The target is a limonene-1,2-epoxide hydrolase domain-containing protein from Mycobacteriaceae.

Target sequence: MKPIEGIDGIRAIFRAFLDAFSYAKLDVVTLAAEPGLVLAERIDYFTMNDGRKVELPVTGVFVVKNGEITRFTDYFDLADFERQSGFKL

Starting nanobody, numbered sequentially along the chain: QVQLQESGGGLVQAGESLRLSCAASGGKFKIAVSGWFRQAPGKEREFVASINWNGRPGYAMDFVKGRFTISRDNSKNTLYLQMNSLKPEDTAVYYCAALVLDKDGTIAEWSLYWGQGTQVTVSS

All structures and binding outcomes here are predictions from modeled complexes, and none was measured.

The first variant made the change A32L in the nanobody's CDR1, where alanine had no steady contact with the target. Per the model, A32L probably boosted affinity. Leucine packed against F17 on a target helix, so the longer nonpolar side chain likely reached an aromatic surface that a methyl group could not. This variant became the template, the best design so far and the basis for further changes.

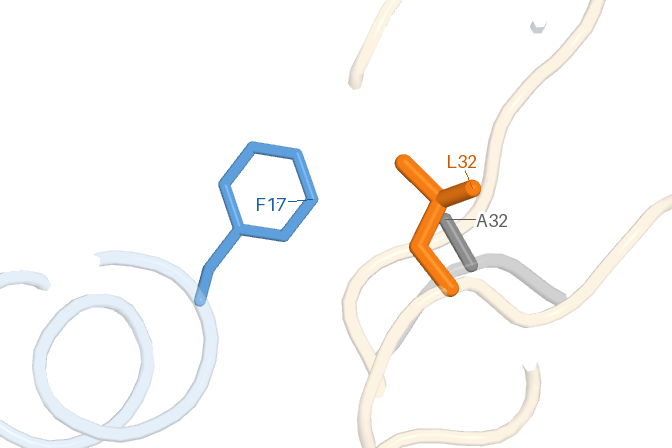
A32L beside target F17, with the old side chain in gray, the new one in orange and target residues in blue. In every panel, a dashed line is a polar contact in that particular model; some don't hold up in repeat predictions, and the text doesn't count them.

L101W changed a CDR3 leucine that packed against L89, the target's terminal residue. The variant's predicted affinity sank far below the template's, and L101 was kept. The model could not place this binder with confidence, so there were no new contacts to read. Both side chains are hydrophobic, which suggests that the trouble lay in the size or shape of the rigid indole ring.

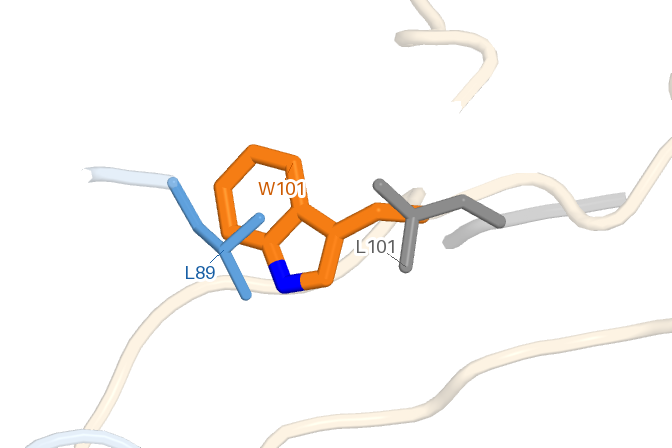
L101W with target L89.

Next came G58R/I107T/A108G. In CDR2, G58 grazed target A16. In CDR3, I107 packed on target Y75, while A108 made a backbone hydrogen bond with target F76 and packed on F76 and L78. Relative to the template, predicted affinity was raised, and all three changes were carried forward.

R58 lay against target D19, a plausible partner for a positive side chain. T107 still touched Y75, and G108 kept the backbone bond without alanine's packing. The binder also shifted: its L32, N52 and W53 gained contacts with target F87, A20 and F21 respectively, while its K103 lost a hydrogen bond to target L89. The new seating may have mattered, but no single change could be credited.

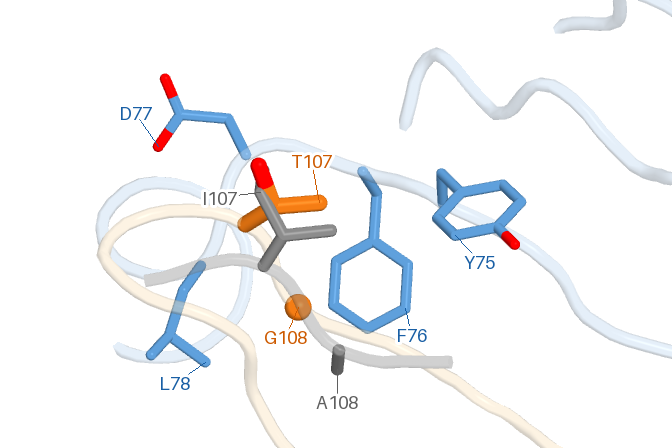
A108G and I107T with target Y75, F76, D77 and L78.

R56F replaced a CDR2 arginine that only brushed N49 in a target loop. The predicted verdict was an equivalent binder, and the template stood. Phenylalanine touched N49 just as lightly. With so little contact, it probably mattered little whether the side chain was charged or aromatic.

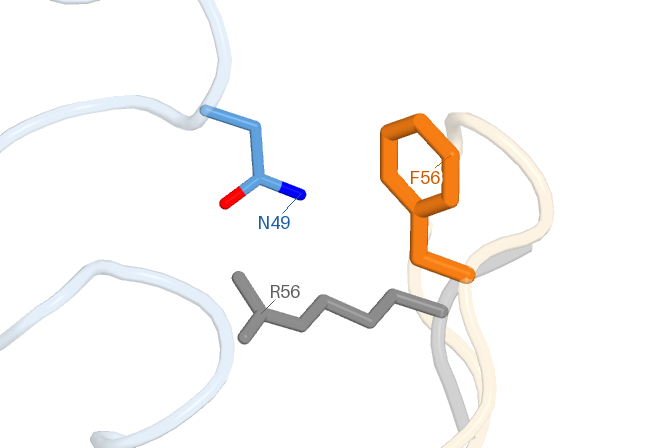
R56F with target N49.

K30I/G108F paired changes in CDR1 and CDR3. K30 packed on target F87 and hydrogen bonded to the backbone of K88, while G108 made its backbone bond with target F76. The binder bearing both was predicted to engage the target far less tightly than the template, and was dropped. No reliable complex emerged. Isoleucine cannot make lysine's side-chain hydrogen bond, and a phenyl ring at 108 may have crowded the closely paired backbones. Either could have contributed.

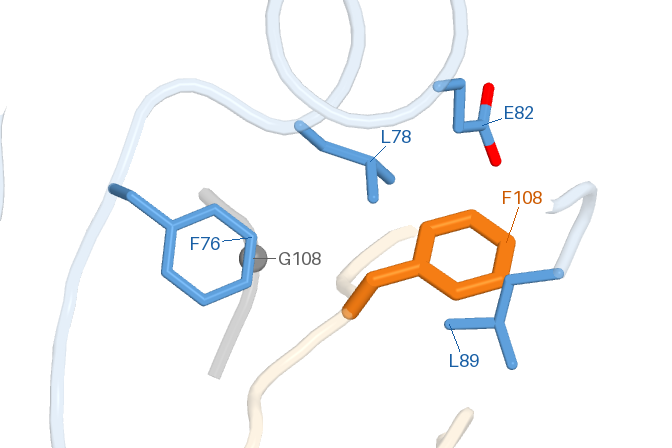
G108F with target F76, L78, E82 and L89.

S50D/N54H altered CDR2, where S50 skimmed target A16 and N54 both packed on and hydrogen bonded to target N49. Per the model, the pair probably lowered affinity, so the template was retained. Neither new residue held a steady contact. The binder moved, gaining a salt bridge from its R56 to target D19 but losing the packing of its L32, N52 and W53 on target F87, A20 and F21. Those losses, or the cost of a charge near the nonpolar A16, may have outweighed the new polar contacts.

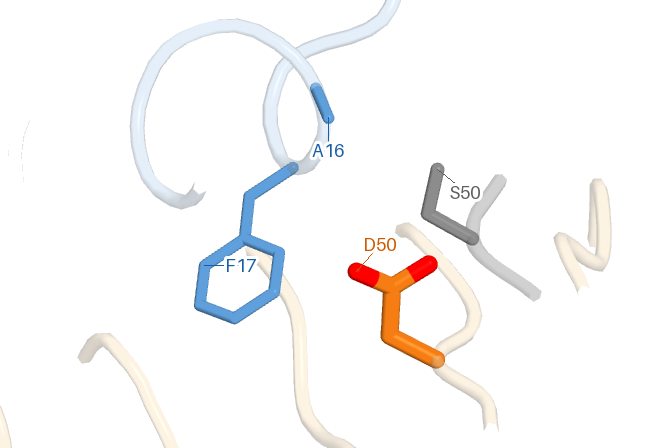
S50D with target A16 and F17.

L99M changed a CDR3 leucine that packed on F72 in a target strand. The variant's affinity probably stayed level with the template's, and L99 remained. Methionine kept F72 and also reached target F17, while contacts elsewhere came and went: binder L32 gained target F21, for example, and binder N52 lost target A20. This aromatic patch seemed to accept either aliphatic side chain.

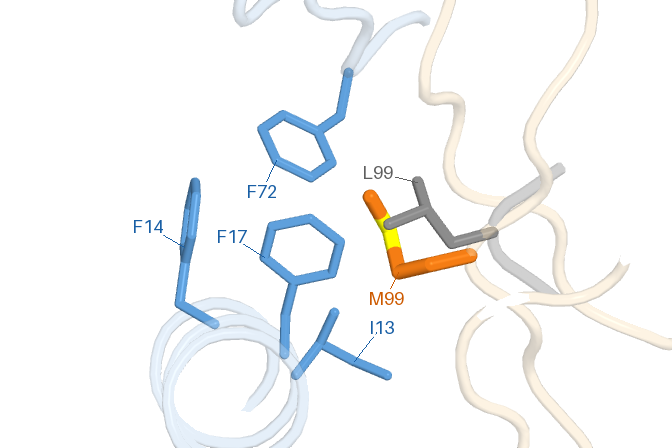
L99M with target I13, F14, F17 and F72.

K103R/W110A changed two CDR3 residues. K103 packed on target L78 and L89. W110 packed on target F46, L56, D74, F76 and F81, and made a backbone hydrogen bond with D74. Predicted affinity rose relative to the template, and this variant took its place.

R103 kept lysine's partners, whereas A110 kept only the backbone bond. Elsewhere, binder E44 gained a salt bridge with target K2 and binder L112 reached target F17. The contacts did not readily explain a gain after so much packing was lost. The tryptophan may have fitted with strain, though its removal was not tested alone.

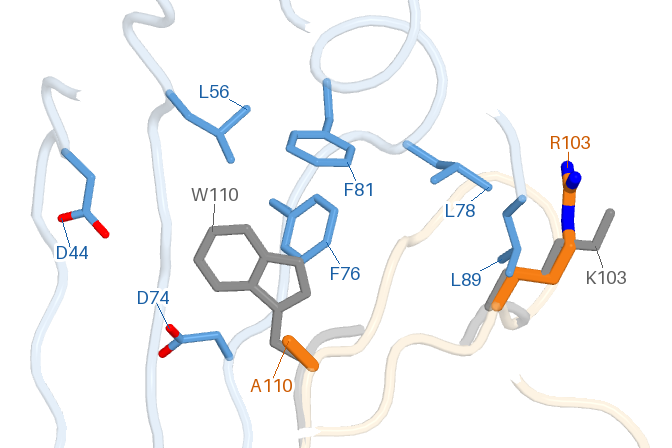
W110A and K103R with target D44, L56, D74, F76, L78, F81 and L89.

In L32R/S111G, the CDR1 leucine had packed on target F87, and the CDR3 serine had touched and hydrogen bonded to target T73. The model's verdict was a severely impaired binder, which was set aside. Its position on the target was uncertain. Arginine brought a charge to a hydrophobic contact, while glycine removed a hydroxyl and made the backbone more flexible, so both were plausible causes.

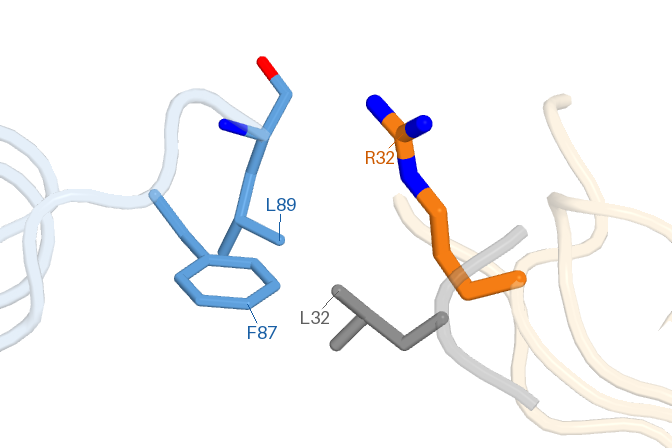
L32R with target F87 and L89.

S50I/A98L/G108V enlarged three small residues. S50 in CDR2 and A98 in CDR3 lay at the fringe of target F17, and G108 was bonded to the backbone of target F76. This binder was expected to engage the target much less tightly than the template, which stayed in place. The model found no convincing arrangement for the complex. Light contact need not mean spare room, and any of these branched side chains might have crowded the interface or disturbed the nanobody's loops.

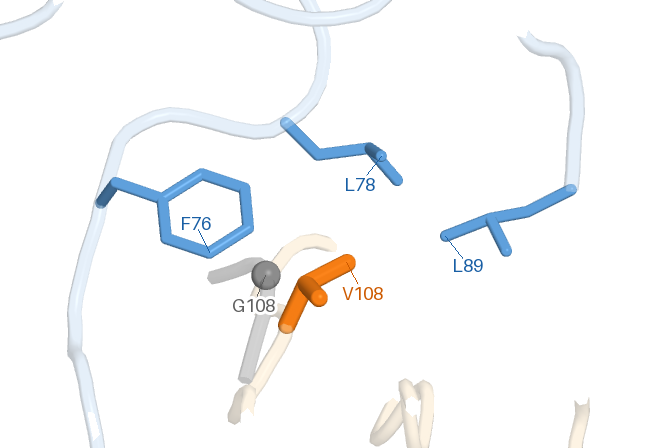
G108V with target F76, L78 and L89.

R103S/T106V/G108R fell entirely within CDR3. R103 packed on target L78 and L89, while T106 and G108 made backbone hydrogen bonds with target L78 and F76 respectively. Per the model, these changes probably lowered affinity sharply, and none was kept. No dependable binding mode was found. Serine may have been too short to replace arginine's packing, but this was also another variant with a large residue at 108, which raised suspicion that space there was tight.

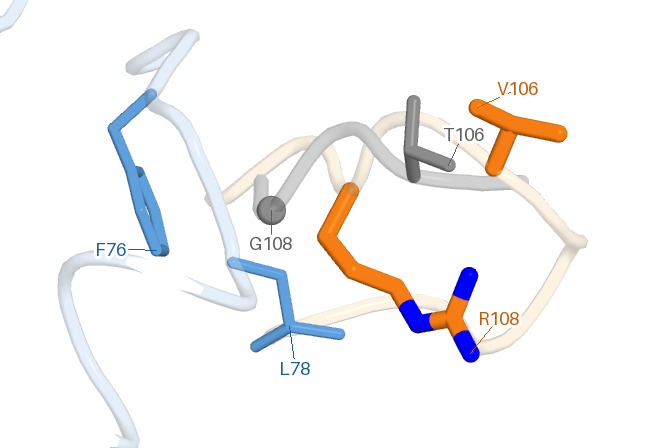
G108R and T106V with target F76 and L78.

E109I/L112F changed the CDR3 stretch running along the target's strand. E109 packed on target Y75, and L112 packed on target F17 and F72 while making a backbone hydrogen bond with F72. The variant's affinity probably rose above the template's, and it became the new template.

I109 still lay on Y75, now offering the ring a wholly nonpolar partner. F112 kept its hold on F72 and traded F17 for G9, I10 and I13 on the target helix. The binder shifted, bringing its L32 onto target F17 and its V33 onto I13 and A16, while its E44 lost the salt bridge to target K2. Better hydrophobic packing between helix and strand was a likely reason, though the two changes were not separated.

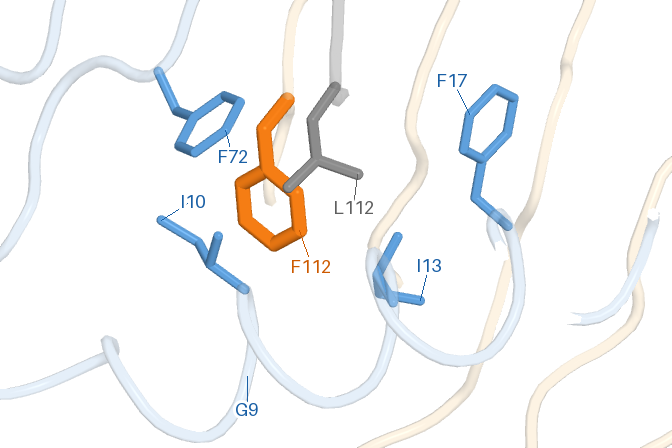
L112F with target G9, I10, I13, F17 and F72.

N52D/A97K/G108E introduced three charges. N52 in CDR2 lightly touched target A16 and A20, A97 in CDR3 grazed target I13, and G108 paired with the backbone of target F76. Against the template, predicted affinity was greatly lowered, and the variant was discarded. It gave no trustworthy complex. All three sites faced nonpolar residues, where a charged group would probably shed water without finding a partner, and the longer side chains may also have clashed.

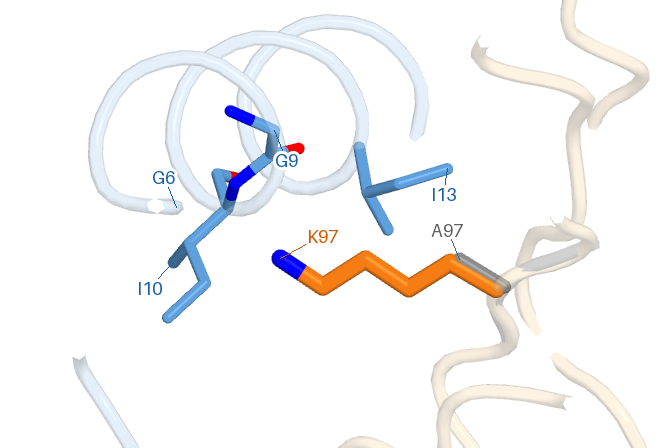
A97K with target G6, G9, I10 and I13.

K30R exchanged a CDR1 lysine that now packed on target L89. The prediction was for an equivalent binder, so K30 stayed. Arginine made the same contact, probably because both residues offer a long aliphatic stem ending in a positive charge.

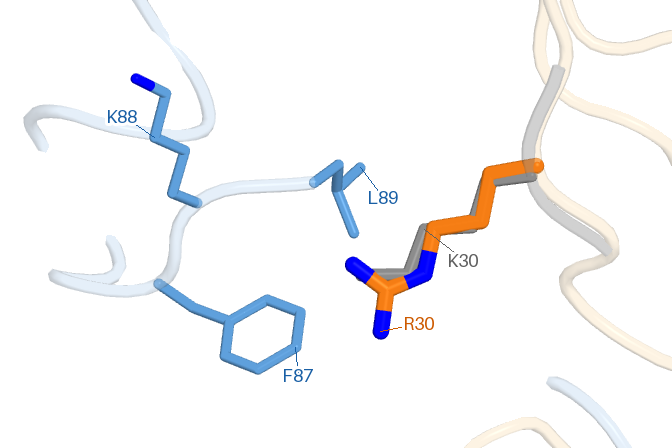
K30R with target F87, K88 and L89.

G108W/A110Y placed aromatic rings at two CDR3 positions that made backbone hydrogen bonds with target F76 and D74 respectively. The resulting binder was modeled as engaging the target far less tightly than the template, and was not carried forward. Its placement could not be settled. Earlier templates had accommodated tryptophan at 110, so bulk at 108 was the stronger suspect. Every variant that replaced G108 had fared very poorly, although each also carried other changes.

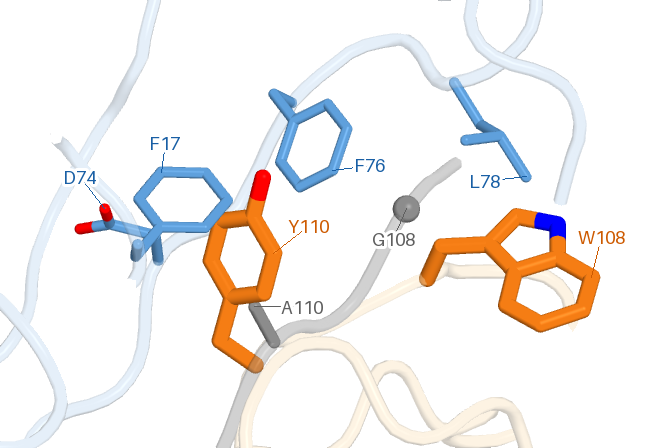
A110Y and G108W with target F17, D74, F76 and L78.

W53F/N54L/S111T spanned CDR2 and CDR3. W53 packed on target F17, A20 and F87, N54 barely reached target A20, and S111 hydrogen bonded to target T73. Per the model, the combination probably boosted affinity, and it became the template.

F53 kept tryptophan's partners and added target L89, L54 packed on A20 and F87, and T111 preserved the bond to T73. Binder N52 also gained a hydrogen bond to the backbone of target A16, although binder L99 lost target F17. Together, the CDR2 changes may have better covered the nonpolar surface between the target's helix and terminal loop.

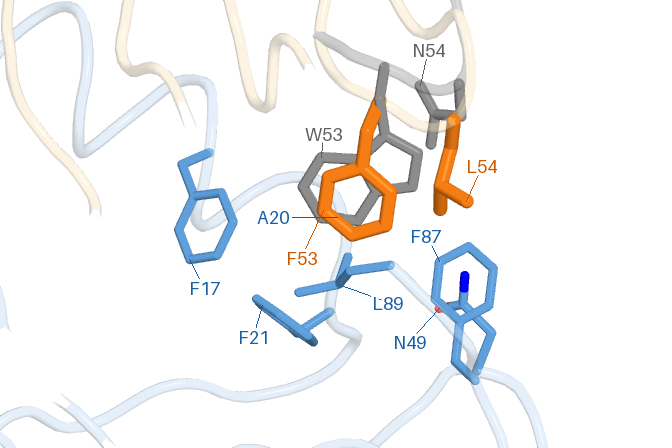
W53F and N54L with target F17, A20, F21, N49, F87 and L89.

V33A trimmed a CDR1 valine that packed on I13, A16 and F17 of the target helix. This variant's affinity probably climbed above the template's, and the change was adopted. Alanine touched the same residues, and binder L99 regained target F17. Valine may have been slightly too bulky here, with the smaller side chain letting its neighbors settle against the helix.

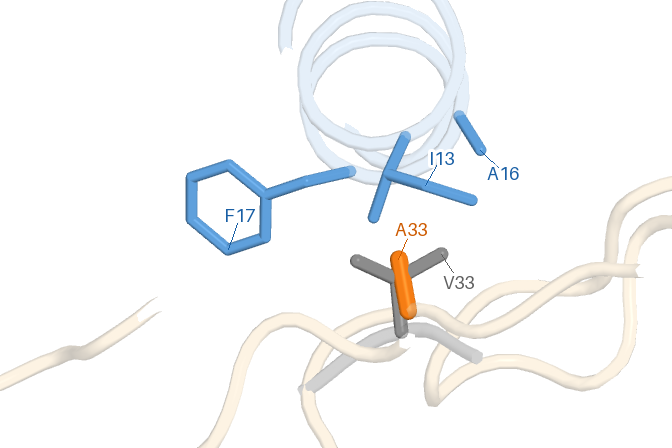
V33A with target I13, A16 and F17.

A33V/F53W restored two earlier residues. A33 in CDR1 packed on target I13, A16 and F17, and F53 in CDR2 on target F17, A20, F87 and L89. Relative to the template, predicted affinity was lowered, so A33 and F53 were retained. The larger side chains had the same partners, but binder N52 lost its bond to target A16, and binder E44 came near the like-charged target D8. Valine had already fared worse than alanine in a direct comparison and likely explained at least part of the drop, leaving tryptophan's share uncertain.

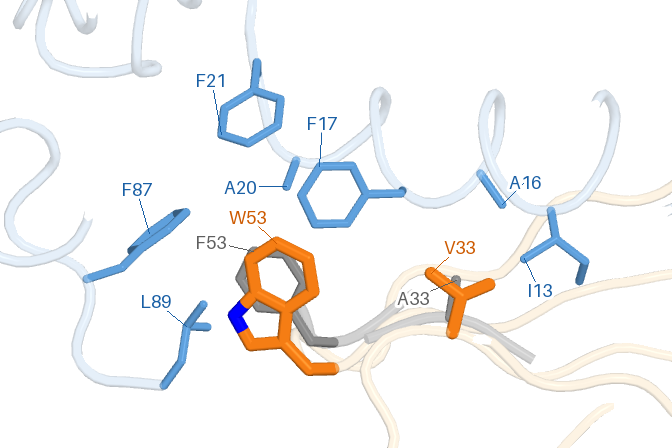
F53W and A33V with target I13, A16, F17, A20, F21, F87 and L89.

T111E changed the CDR3 threonine that hydrogen bonded to target T73. The computed verdict was an equivalent binder, and the template was unchanged. Glutamate also bonded to T73 and packed against it, while binder T106 lost its backbone bond with target L78. The gain and loss may have offset each other, and the site appeared to accept different polar side chains.

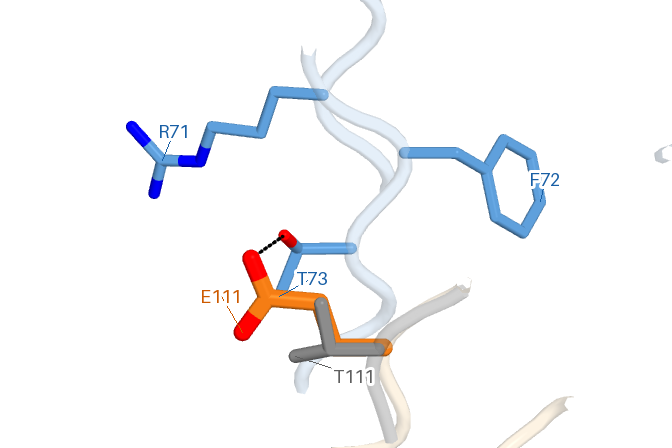
T111E with target R71, F72 and T73.

The best design overall was the template established by V33A. It carried A32L/V33A/W53F/N54L/G58R/K103R/I107T/A108G/E109I/W110A/S111T/L112F, had a confidently modeled interface, and was predicted to bind far better than the starting nanobody.

Final sequence: QVQLQESGGGLVQAGESLRLSCAASGGKFKILASGWFRQAPGKEREFVASINFLGRPRYAMDFVKGRFTISRDNSKNTLYLQMNSLKPEDTAVYYCAALVLDRDGTTGIATFYWGQGTQVTVSS

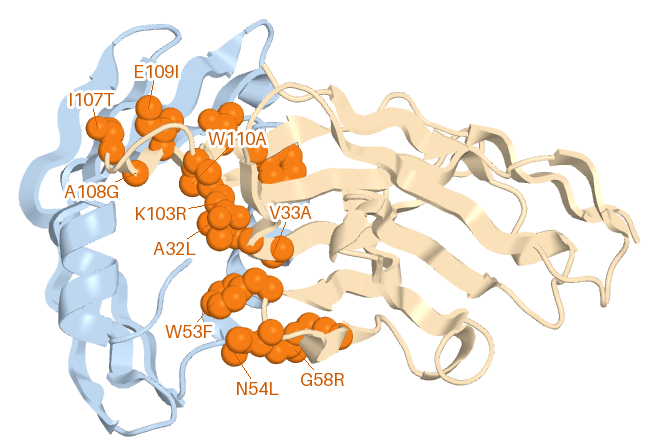
The whole final complex, with the target in pale blue, the binder in pale orange and side chains that differ from the start as orange spheres.

The predictions favored a binder that paired its CDR3 backbone with the target's strand and the residue just beyond it, joining binder T106, G108, A110 and F112 to target L78, F76, D74 and F72 respectively. Along this stretch, the best design had small residues at 108 and 110, a nonpolar one at 109 against target Y75, a hydrogen-bonding one at 111 for target T73, and an aromatic ring at 112 between the target's strand and helix.

They also favored closely fitted hydrophobic cover for the target's helix and terminal loop. Binder L32, F53, L54, L99 and L101 covered the surface formed by target F14, F17, A20, L78, F87 and L89, with alanine preferred to valine at 33 and framework F37, F47 and W114 lying against the helix. Polar contacts completed the interface, with binder N52 bonding to the backbone of target A16 and binder R56 and R58 engaging target D19. Positions 30, 56, 99 and 111 tolerated the single changes tried without a predicted gain. The model disfavored tryptophan at 101 and, with less certainty because the changes came in combination, large side chains at 108 and charges facing the nonpolar surface at 32, 50, 52 or 97.